Designing a minibinder for a DUF2835 domain-containing protein

Target, a DUF2835 domain-containing protein from Alteromonadaceae: MKAYFFRLNLAYDECIHFYHASTPHALLMAESGERVQVPAYTLRPFIGHTGIQGRFRLLTDENNKIQSFERVG

Starting binder, 83 residues: SDVEPRIVDEPPITKAQLADMLGEIEDVAEELGIDNDPEYRRRIEHIRRLIARASGVVSAHIAYNVQKSMLEELKRRRAAAQQ

Predicted complex (target, then binder):
């Protein structure tokens, strides 16, 4: 199990593209410095009327399969 | 669309690259004669706002994908118009 942490502050005008085929992935910058590409559907639950704000934790298994993506702050 | 997360090693997308791609979109649009079309202008204005907000990795990647999609669309229209 591996954990990555992200601080996100995206406007709604940016996030709406995660619903479109042109933007199938999001490229996130981890606090540890890695750039981690995740499927766009990973972020969709967190899109509100102001976009996405908060701190998030990605948990992956040894095969890099997503175990969870949760707001932690 | 169930793709595993991956660590990305490619160089980050720069604002200069985003601006260059927008210029290419504008060039193809001029060739198509649509540069004054209201729908085209709304899409360009939106892209300019995305580039202006591209303050980090996530935002730059979104702006890149939106532009890539539009450029591919316009190139398809140009190819169709030449037949």
């Amino acid at each position: 199990m591996k954990a990555y942490f992200f601080r996100l502050n995206l406007a709604y005008d940016e996030c709406i593209h995660f619903y479109h085929a042109s933007t199938p992935h999001a490229l996130l910058m981890a606090e540890s410095g890695e750039r981690v590409q995740v499927p766009a559907y990973t972020l969709r639950p967190f899109i509100g009327h102001t976009g996405i704000q908060g701190r998030f934790r990605l948990l992956t298994d040894e095969n890099n399969k997503i175990q969870s993506f949760e707001r932690v702050g | 669309s169930d793709v595993e997360p991956r660590i990305v090693d490619e160089p980050p997308i720069t604002k200069a690259q985003l601006a260059d791609m927008l210029g290419e979109i504008e060039d193809v649009a001029e060739e198509l004669g649509i540069d004054n079309d209201p729908e085209y202008r709304r899409r360009i204005e939106h892209i300019r706002r995305l580039i202006a907000r591209a303050s980090g990795v996530v935002s730059a990647h979104i702006a890149y994908n939106v532009q890539k999609s539009m450029l591919e669309e316009l190139k398809r229209r140009r190819a169709a118009a030449q037949q």

The binder's N-terminal loop lies along a target strand, pairing backbones with target Arg35 and Gln37. Its second and third helices meet a target helix carrying Asp13, Glu14, His17 and Phe18, and the third also covers a hydrophobic patch of target Leu10, Leu27, Leu28 and Met29.

Every structure and binding outcome here is computed, not measured. Each step changes the current lead, the best binder so far.

Step 1. If V57L were the only difference from the starting binder, would predicted binding remain the same? Result: Yes, about the same. In the third helix, leucine meets target Leu27, Met29 and Arg35 just as valine does, so the extra carbon appears to fit without adding anything. Val57 stays.

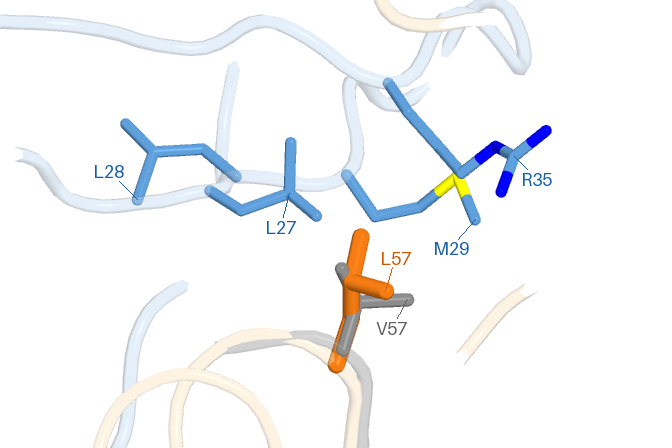
V57L beside target Leu27, Met29 and Arg35, with the old side chain gray, the new one orange and target residues blue. Each close-up shows one of several predicted models, with close polar atoms joined by dashes; the text goes by what most predictions agree on, which may be fewer bonds.

Step 2. Suppose H46E were present. Would the design be a poorer binder? Result: No, it is predicted to be about as good. Glutamate at this second-helix position keeps the hydrogen bond to target His17 and also rests against it, suggesting that either polar side chain can serve. His46 stays.

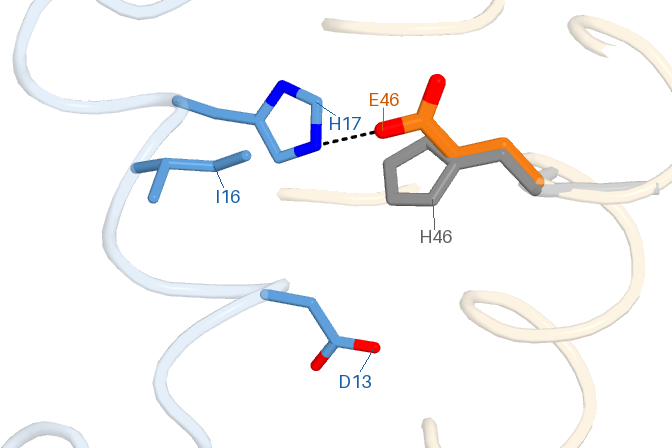
H46E with target Asp13, Ile16 and His17.

Step 3. What is the predicted binding outcome of I7W? Result: A reduction. Ile7, in the binder's loop, lies against target Tyr4 and Glu34, and tryptophan additionally reaches Val36 and Asn64. The wider contact does not explain the loss, though the bulky ring may be awkward beside the paired backbones. Ile7 stays.

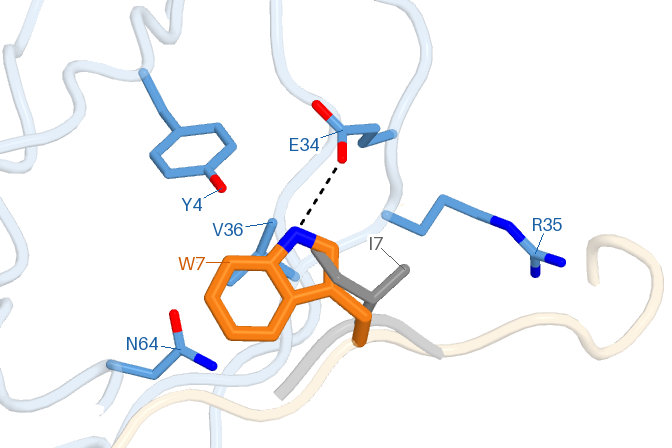
I7W with target Tyr4, Glu34, Val36 and Asn64.

Step 4. If we make V3D, do we lose predicted affinity? Result: No, we gain it. The loop's Val3 only grazes target Pro39 and Tyr41, whereas aspartate sits against Tyr41 and hydrogen-bonds to it. Binder Pro5 also gains a backbone hydrogen bond to target Asn64. A carboxylate is a good partner for a tyrosine hydroxyl and probably helps anchor the loop. V3D joins the current lead.

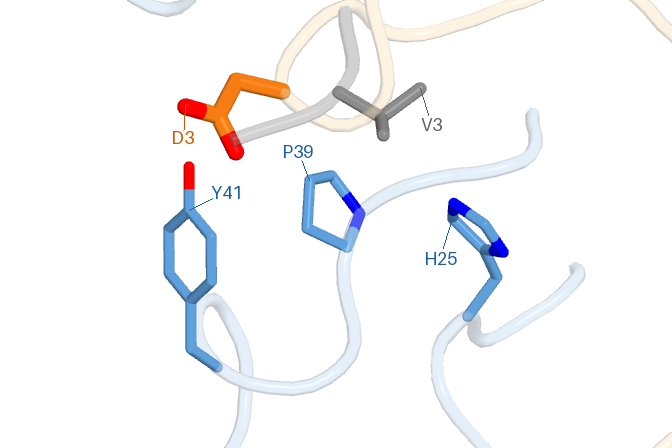
V3D with target His25, Pro39 and Tyr41.

Step 5. What would you expect V57A to do to binding strength, if anything? Result: Probably weaken it, according to the prediction. Alanine scarcely reaches target Leu27 and Met29 and loses Arg35, all of which valine contacts. Elsewhere, binder Val58 gains a backbone hydrogen bond with target Leu27, while binder Ser69 leaves target Ser22. Since leucine is tolerated, position 57 seems to need enough hydrophobic bulk to cover the patch. Val57 stays.

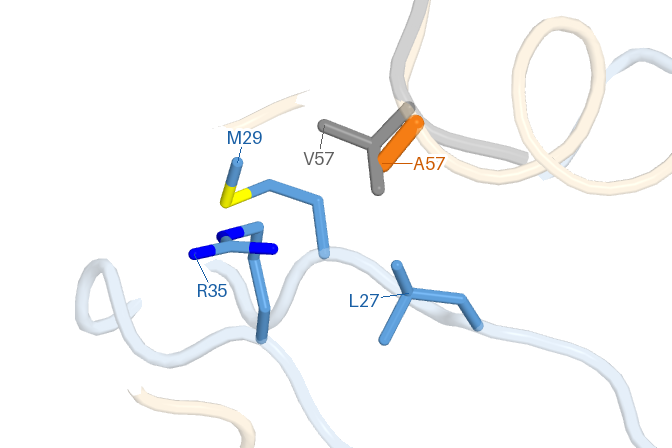
V57A with target Leu27, Met29 and Arg35.

Step 6. Is H61T a favourable change for binding the target? Result: No, it is predicted to be unfavourable. His61, in the third helix, touches target His25 and Leu27, but threonine keeps only Leu27. Binder Ser69 also loses target Ser22, while binder Arg53 gains contact with target Glu14. The short, branched side chain probably covers this surface less well than a ring. His61 stays.

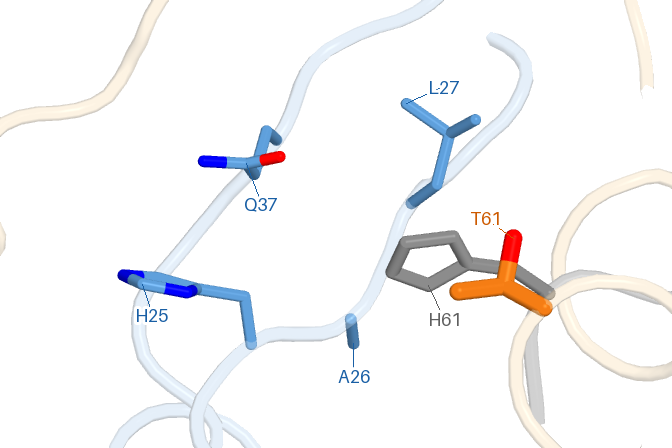
H61T with target His25, Ala26, Leu27 and Gln37.

Step 7. If I62M were the only difference from the current lead, would predicted binding remain the same? Result: No, it would fall sharply. Ile62, in the third helix, nestles against target Glu14, His17 and Phe18. Methionine loses Glu14, and new contacts from binder Pro12 to target Arg35 and binder His61 to target Ala26 do not compensate. Both side chains are hydrophobic, so isoleucine's branched shape likely matters. Ile62 stays.

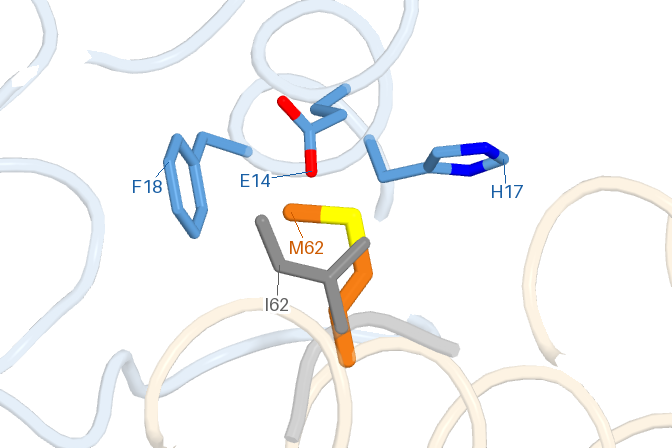
I62M with target Glu14, His17 and Phe18.

Step 8. Suppose S69Q were present. Would the design be a poorer binder? Result: Yes, it is predicted to be poorer. Serine and glutamine both touch target Ser22 from the third helix, so the contacts leave the loss unexplained. Ser69 stays.

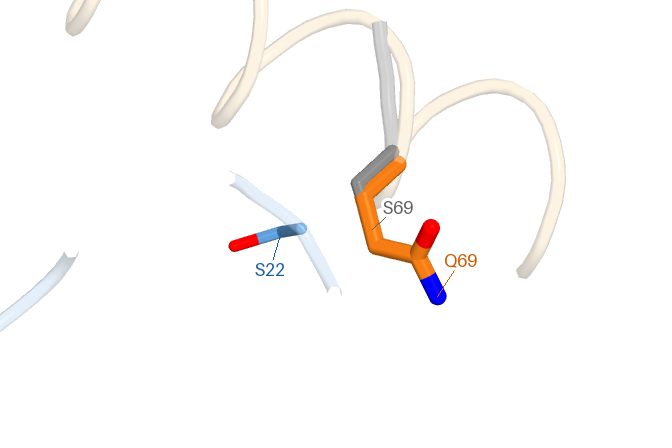
S69Q with target Ser22.

Step 9. What is the predicted binding outcome of V58A? Result: An improvement. Val58, in the third helix, presses against target Leu10 and Leu28. Alanine keeps Leu10, gives up Leu28 and forms a backbone-to-backbone hydrogen bond with target Leu27. The smaller side chain may let the main chains approach more closely. V58A joins V3D in the current lead.

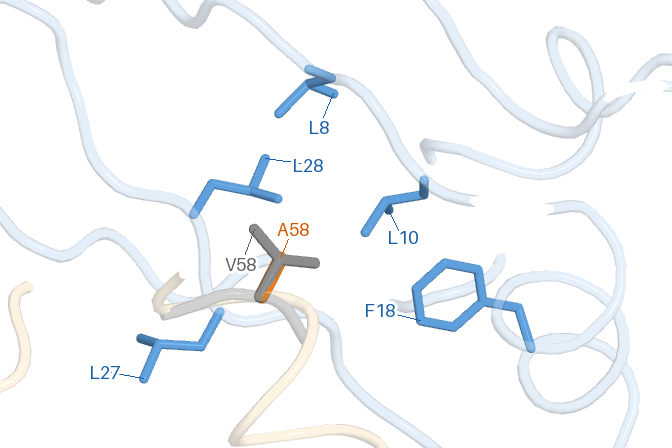
V58A with target Leu10, Leu27 and Leu28.

Step 10. If we make E4L, do we lose predicted affinity? Result: No, it is about level. The loop's Glu4 forms a salt bridge with target Lys65, which leucine merely leans against. Binder Asp3 gains contacts with target His25 and Pro39, while binder Pro5 loses target Leu58 and its hydrogen bond to Asn64. These shifts may offset one another. Glu4 stays.

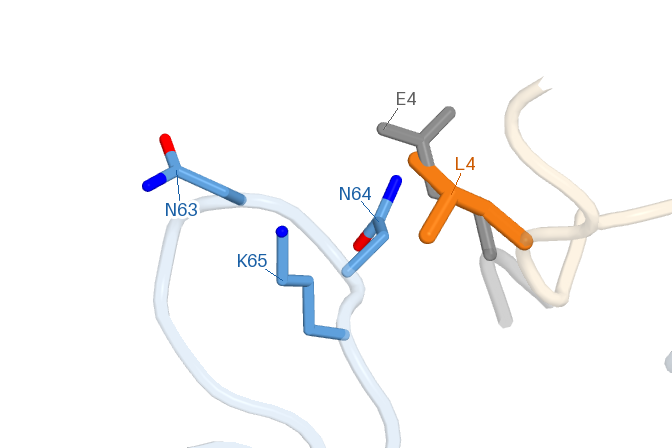
E4L with target Asn63, Asn64 and Lys65.

Step 11. What would you expect E4D to do to binding strength, if anything? Result: Probably nothing, according to the prediction. The shorter acid keeps the salt bridge with target Lys65 and lies against that residue. As leucine does about equally well, the charge pair seems dispensable. Glu4 stays.

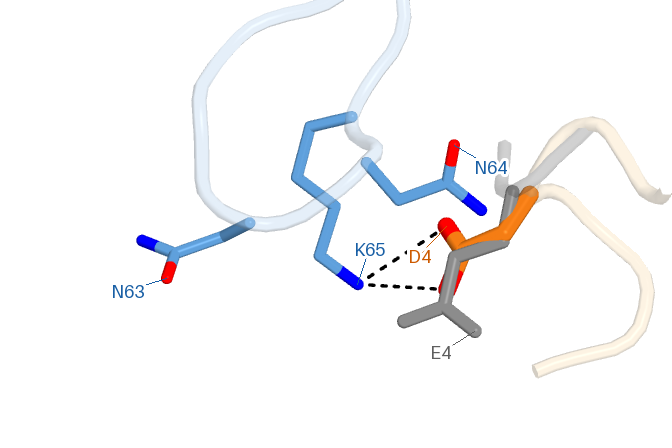
E4D with target Asn63, Asn64 and Lys65.

Step 12. Is A58M a favourable change for binding the target? Result: No, it is predicted to be unfavourable. Methionine keeps target Leu10 and adds Phe18, Leu28 and Leu43, but the backbone hydrogen bond with Leu27 disappears, as does contact between binder His46 and target Asp13. With alanine ahead of both valine and methionine, close approach appears to count for more here than added hydrophobic contact. Ala58 stays.

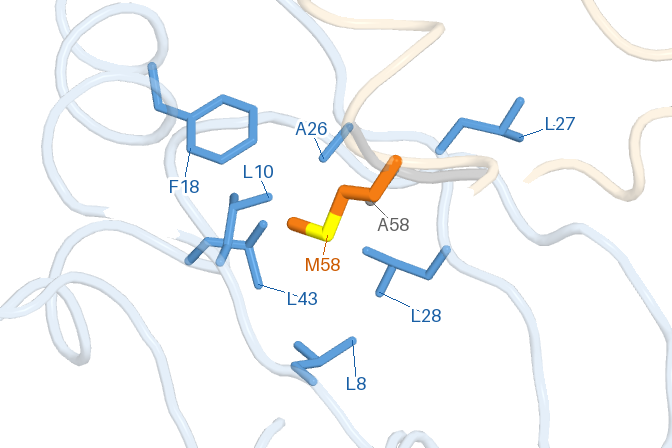
A58M with target Leu10, Phe18, Leu27, Leu28 and Leu43.

Step 13. If R53M were the only difference from the current lead, would predicted binding remain the same? Result: Yes, roughly. Arg53, in the second helix, forms a salt bridge with target Glu14, touches Ala11 and hydrogen-bonds to the backbone of Asn9. Methionine only rests on Glu14. The polar bonds may barely repay the cost of shedding water. Arg53 stays.

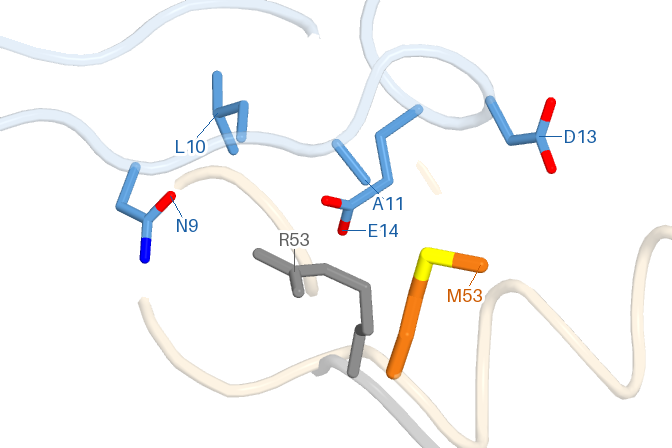
R53M with target Asn9, Ala11 and Glu14.

Step 14. Suppose N65I were present. Would the design be a poorer binder? Result: No, it is predicted to be about as good. Asn65, in the third helix, only brushes target Ser22, Thr23 and His25. Isoleucine settles against Thr23, and binder Arg49 gains a salt bridge with target Asp13. The position may be too peripheral to matter much. Asn65 stays.

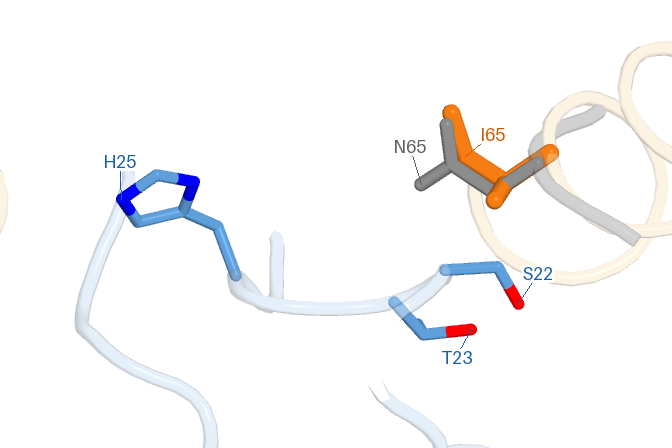
N65I with target Ser22, Thr23 and His25.

Step 15. What is the predicted binding outcome of I62T? Result: A large reduction. Binder Ile62 now contacts target Leu10, Glu14, His17 and Phe18, and the smaller, more polar threonine retains only His17. Taken with methionine's result, this suggests that the site needs hydrophobic bulk and branching together. Ile62 stays.

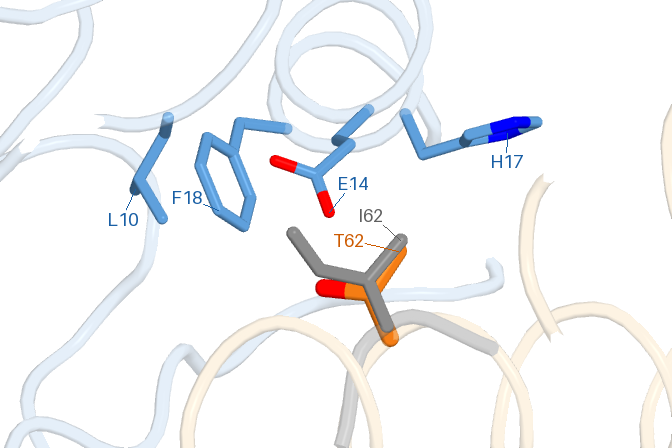
I62T with target Leu10, Glu14, His17 and Phe18.

Step 16. If we make L50K, do we lose predicted affinity? Result: Yes, it falls. Leu50, in the second helix, lies against target Glu14. Lysine instead hydrogen-bonds to target His17 and the backbone of Asp13, while binder His46 loses its hydrogen bond to the former and its contact with the latter. Lysine thus seems to displace a neighbour's interactions while giving up leucine's own. Leu50 stays.

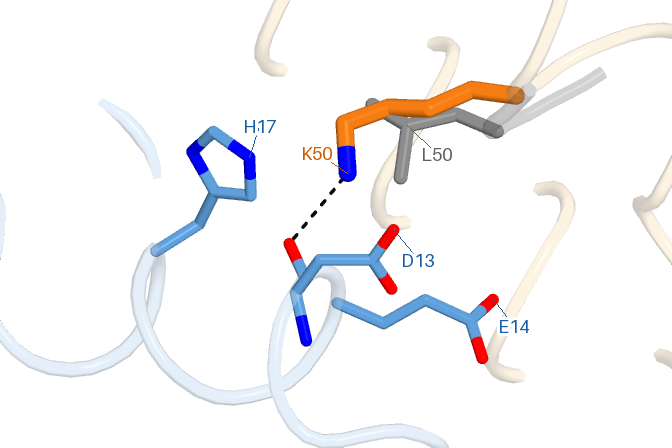
L50K with target Asp13, Glu14 and His17.

Step 17. What would you expect N65R to do to binding strength, if anything? Result: Probably nothing, according to the prediction. Where asparagine makes only glancing contact, arginine hydrogen-bonds to the backbone of target Ser22 and touches Thr23. As with isoleucine, firmer contact here appears to bring little. Asn65 stays.

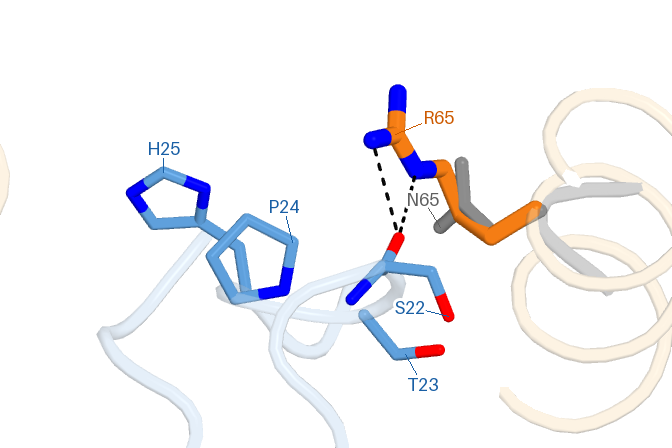
N65R with target Ser22, Thr23, Pro24 and His25.

Step 18. Is D2P a favourable change for binding the target? Result: It is predicted to be neutral. In the current lead, the loop's Asp2 only skims target Pro39, while proline brings a backbone hydrogen bond to target His25. So near the chain's end, either residue may contribute little. Asp2 stays.

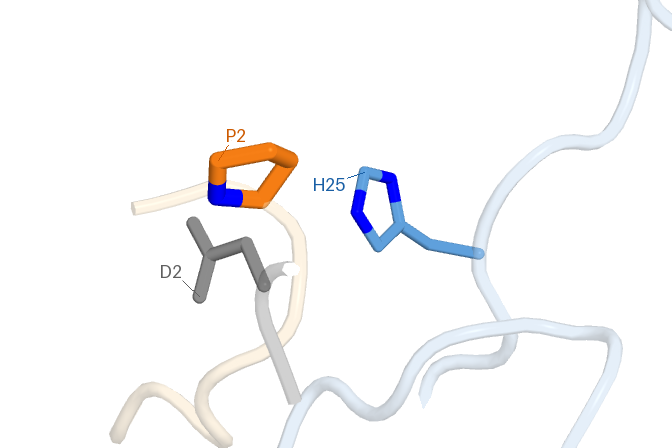
D2P with target His25, the old binder laid onto the new pose.

The best design carries V3D and V58A. It is predicted to bind far better than the starting binder, and its interface is modelled with confidence.

Final binder: SDDEPRIVDEPPITKAQLADMLGEIEDVAEELGIDNDPEYRRRIEHIRRLIARASGVASAHIAYNVQKSMLEELKRRRAAAQQ

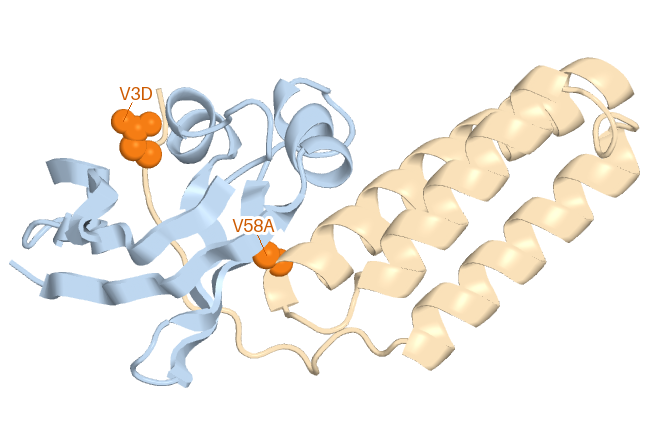
The whole final complex, with the target pale blue, the binder pale orange and the side chains changed by V3D and V58A as orange spheres.

The predictions favour a binder whose third helix fits the target closely. Binder position 62 is the most sensitive of those tested and prefers isoleucine against target Leu10, Glu14, His17 and Phe18. Position 58 does best with a small alanine and a backbone hydrogen bond to target Leu27, while position 57 wants valine or leucine. Histidine is preferred at 61 and serine at 69. In the second helix, leucine is favoured at 50, and either histidine or glutamate at 46 can partner target His17.

In the binder's loop, the predictions favour aspartate at 3 to meet target Tyr41, and isoleucine at 7 between the backbone-paired Arg6 and Val8. Binder positions 2, 4, 53 and 65 tolerate the replacements tried. The changes to avoid are added bulk at 7, 58 or 69, smaller side chains at 57 or 61, lysine at 50 and, above all, methionine or threonine at 62.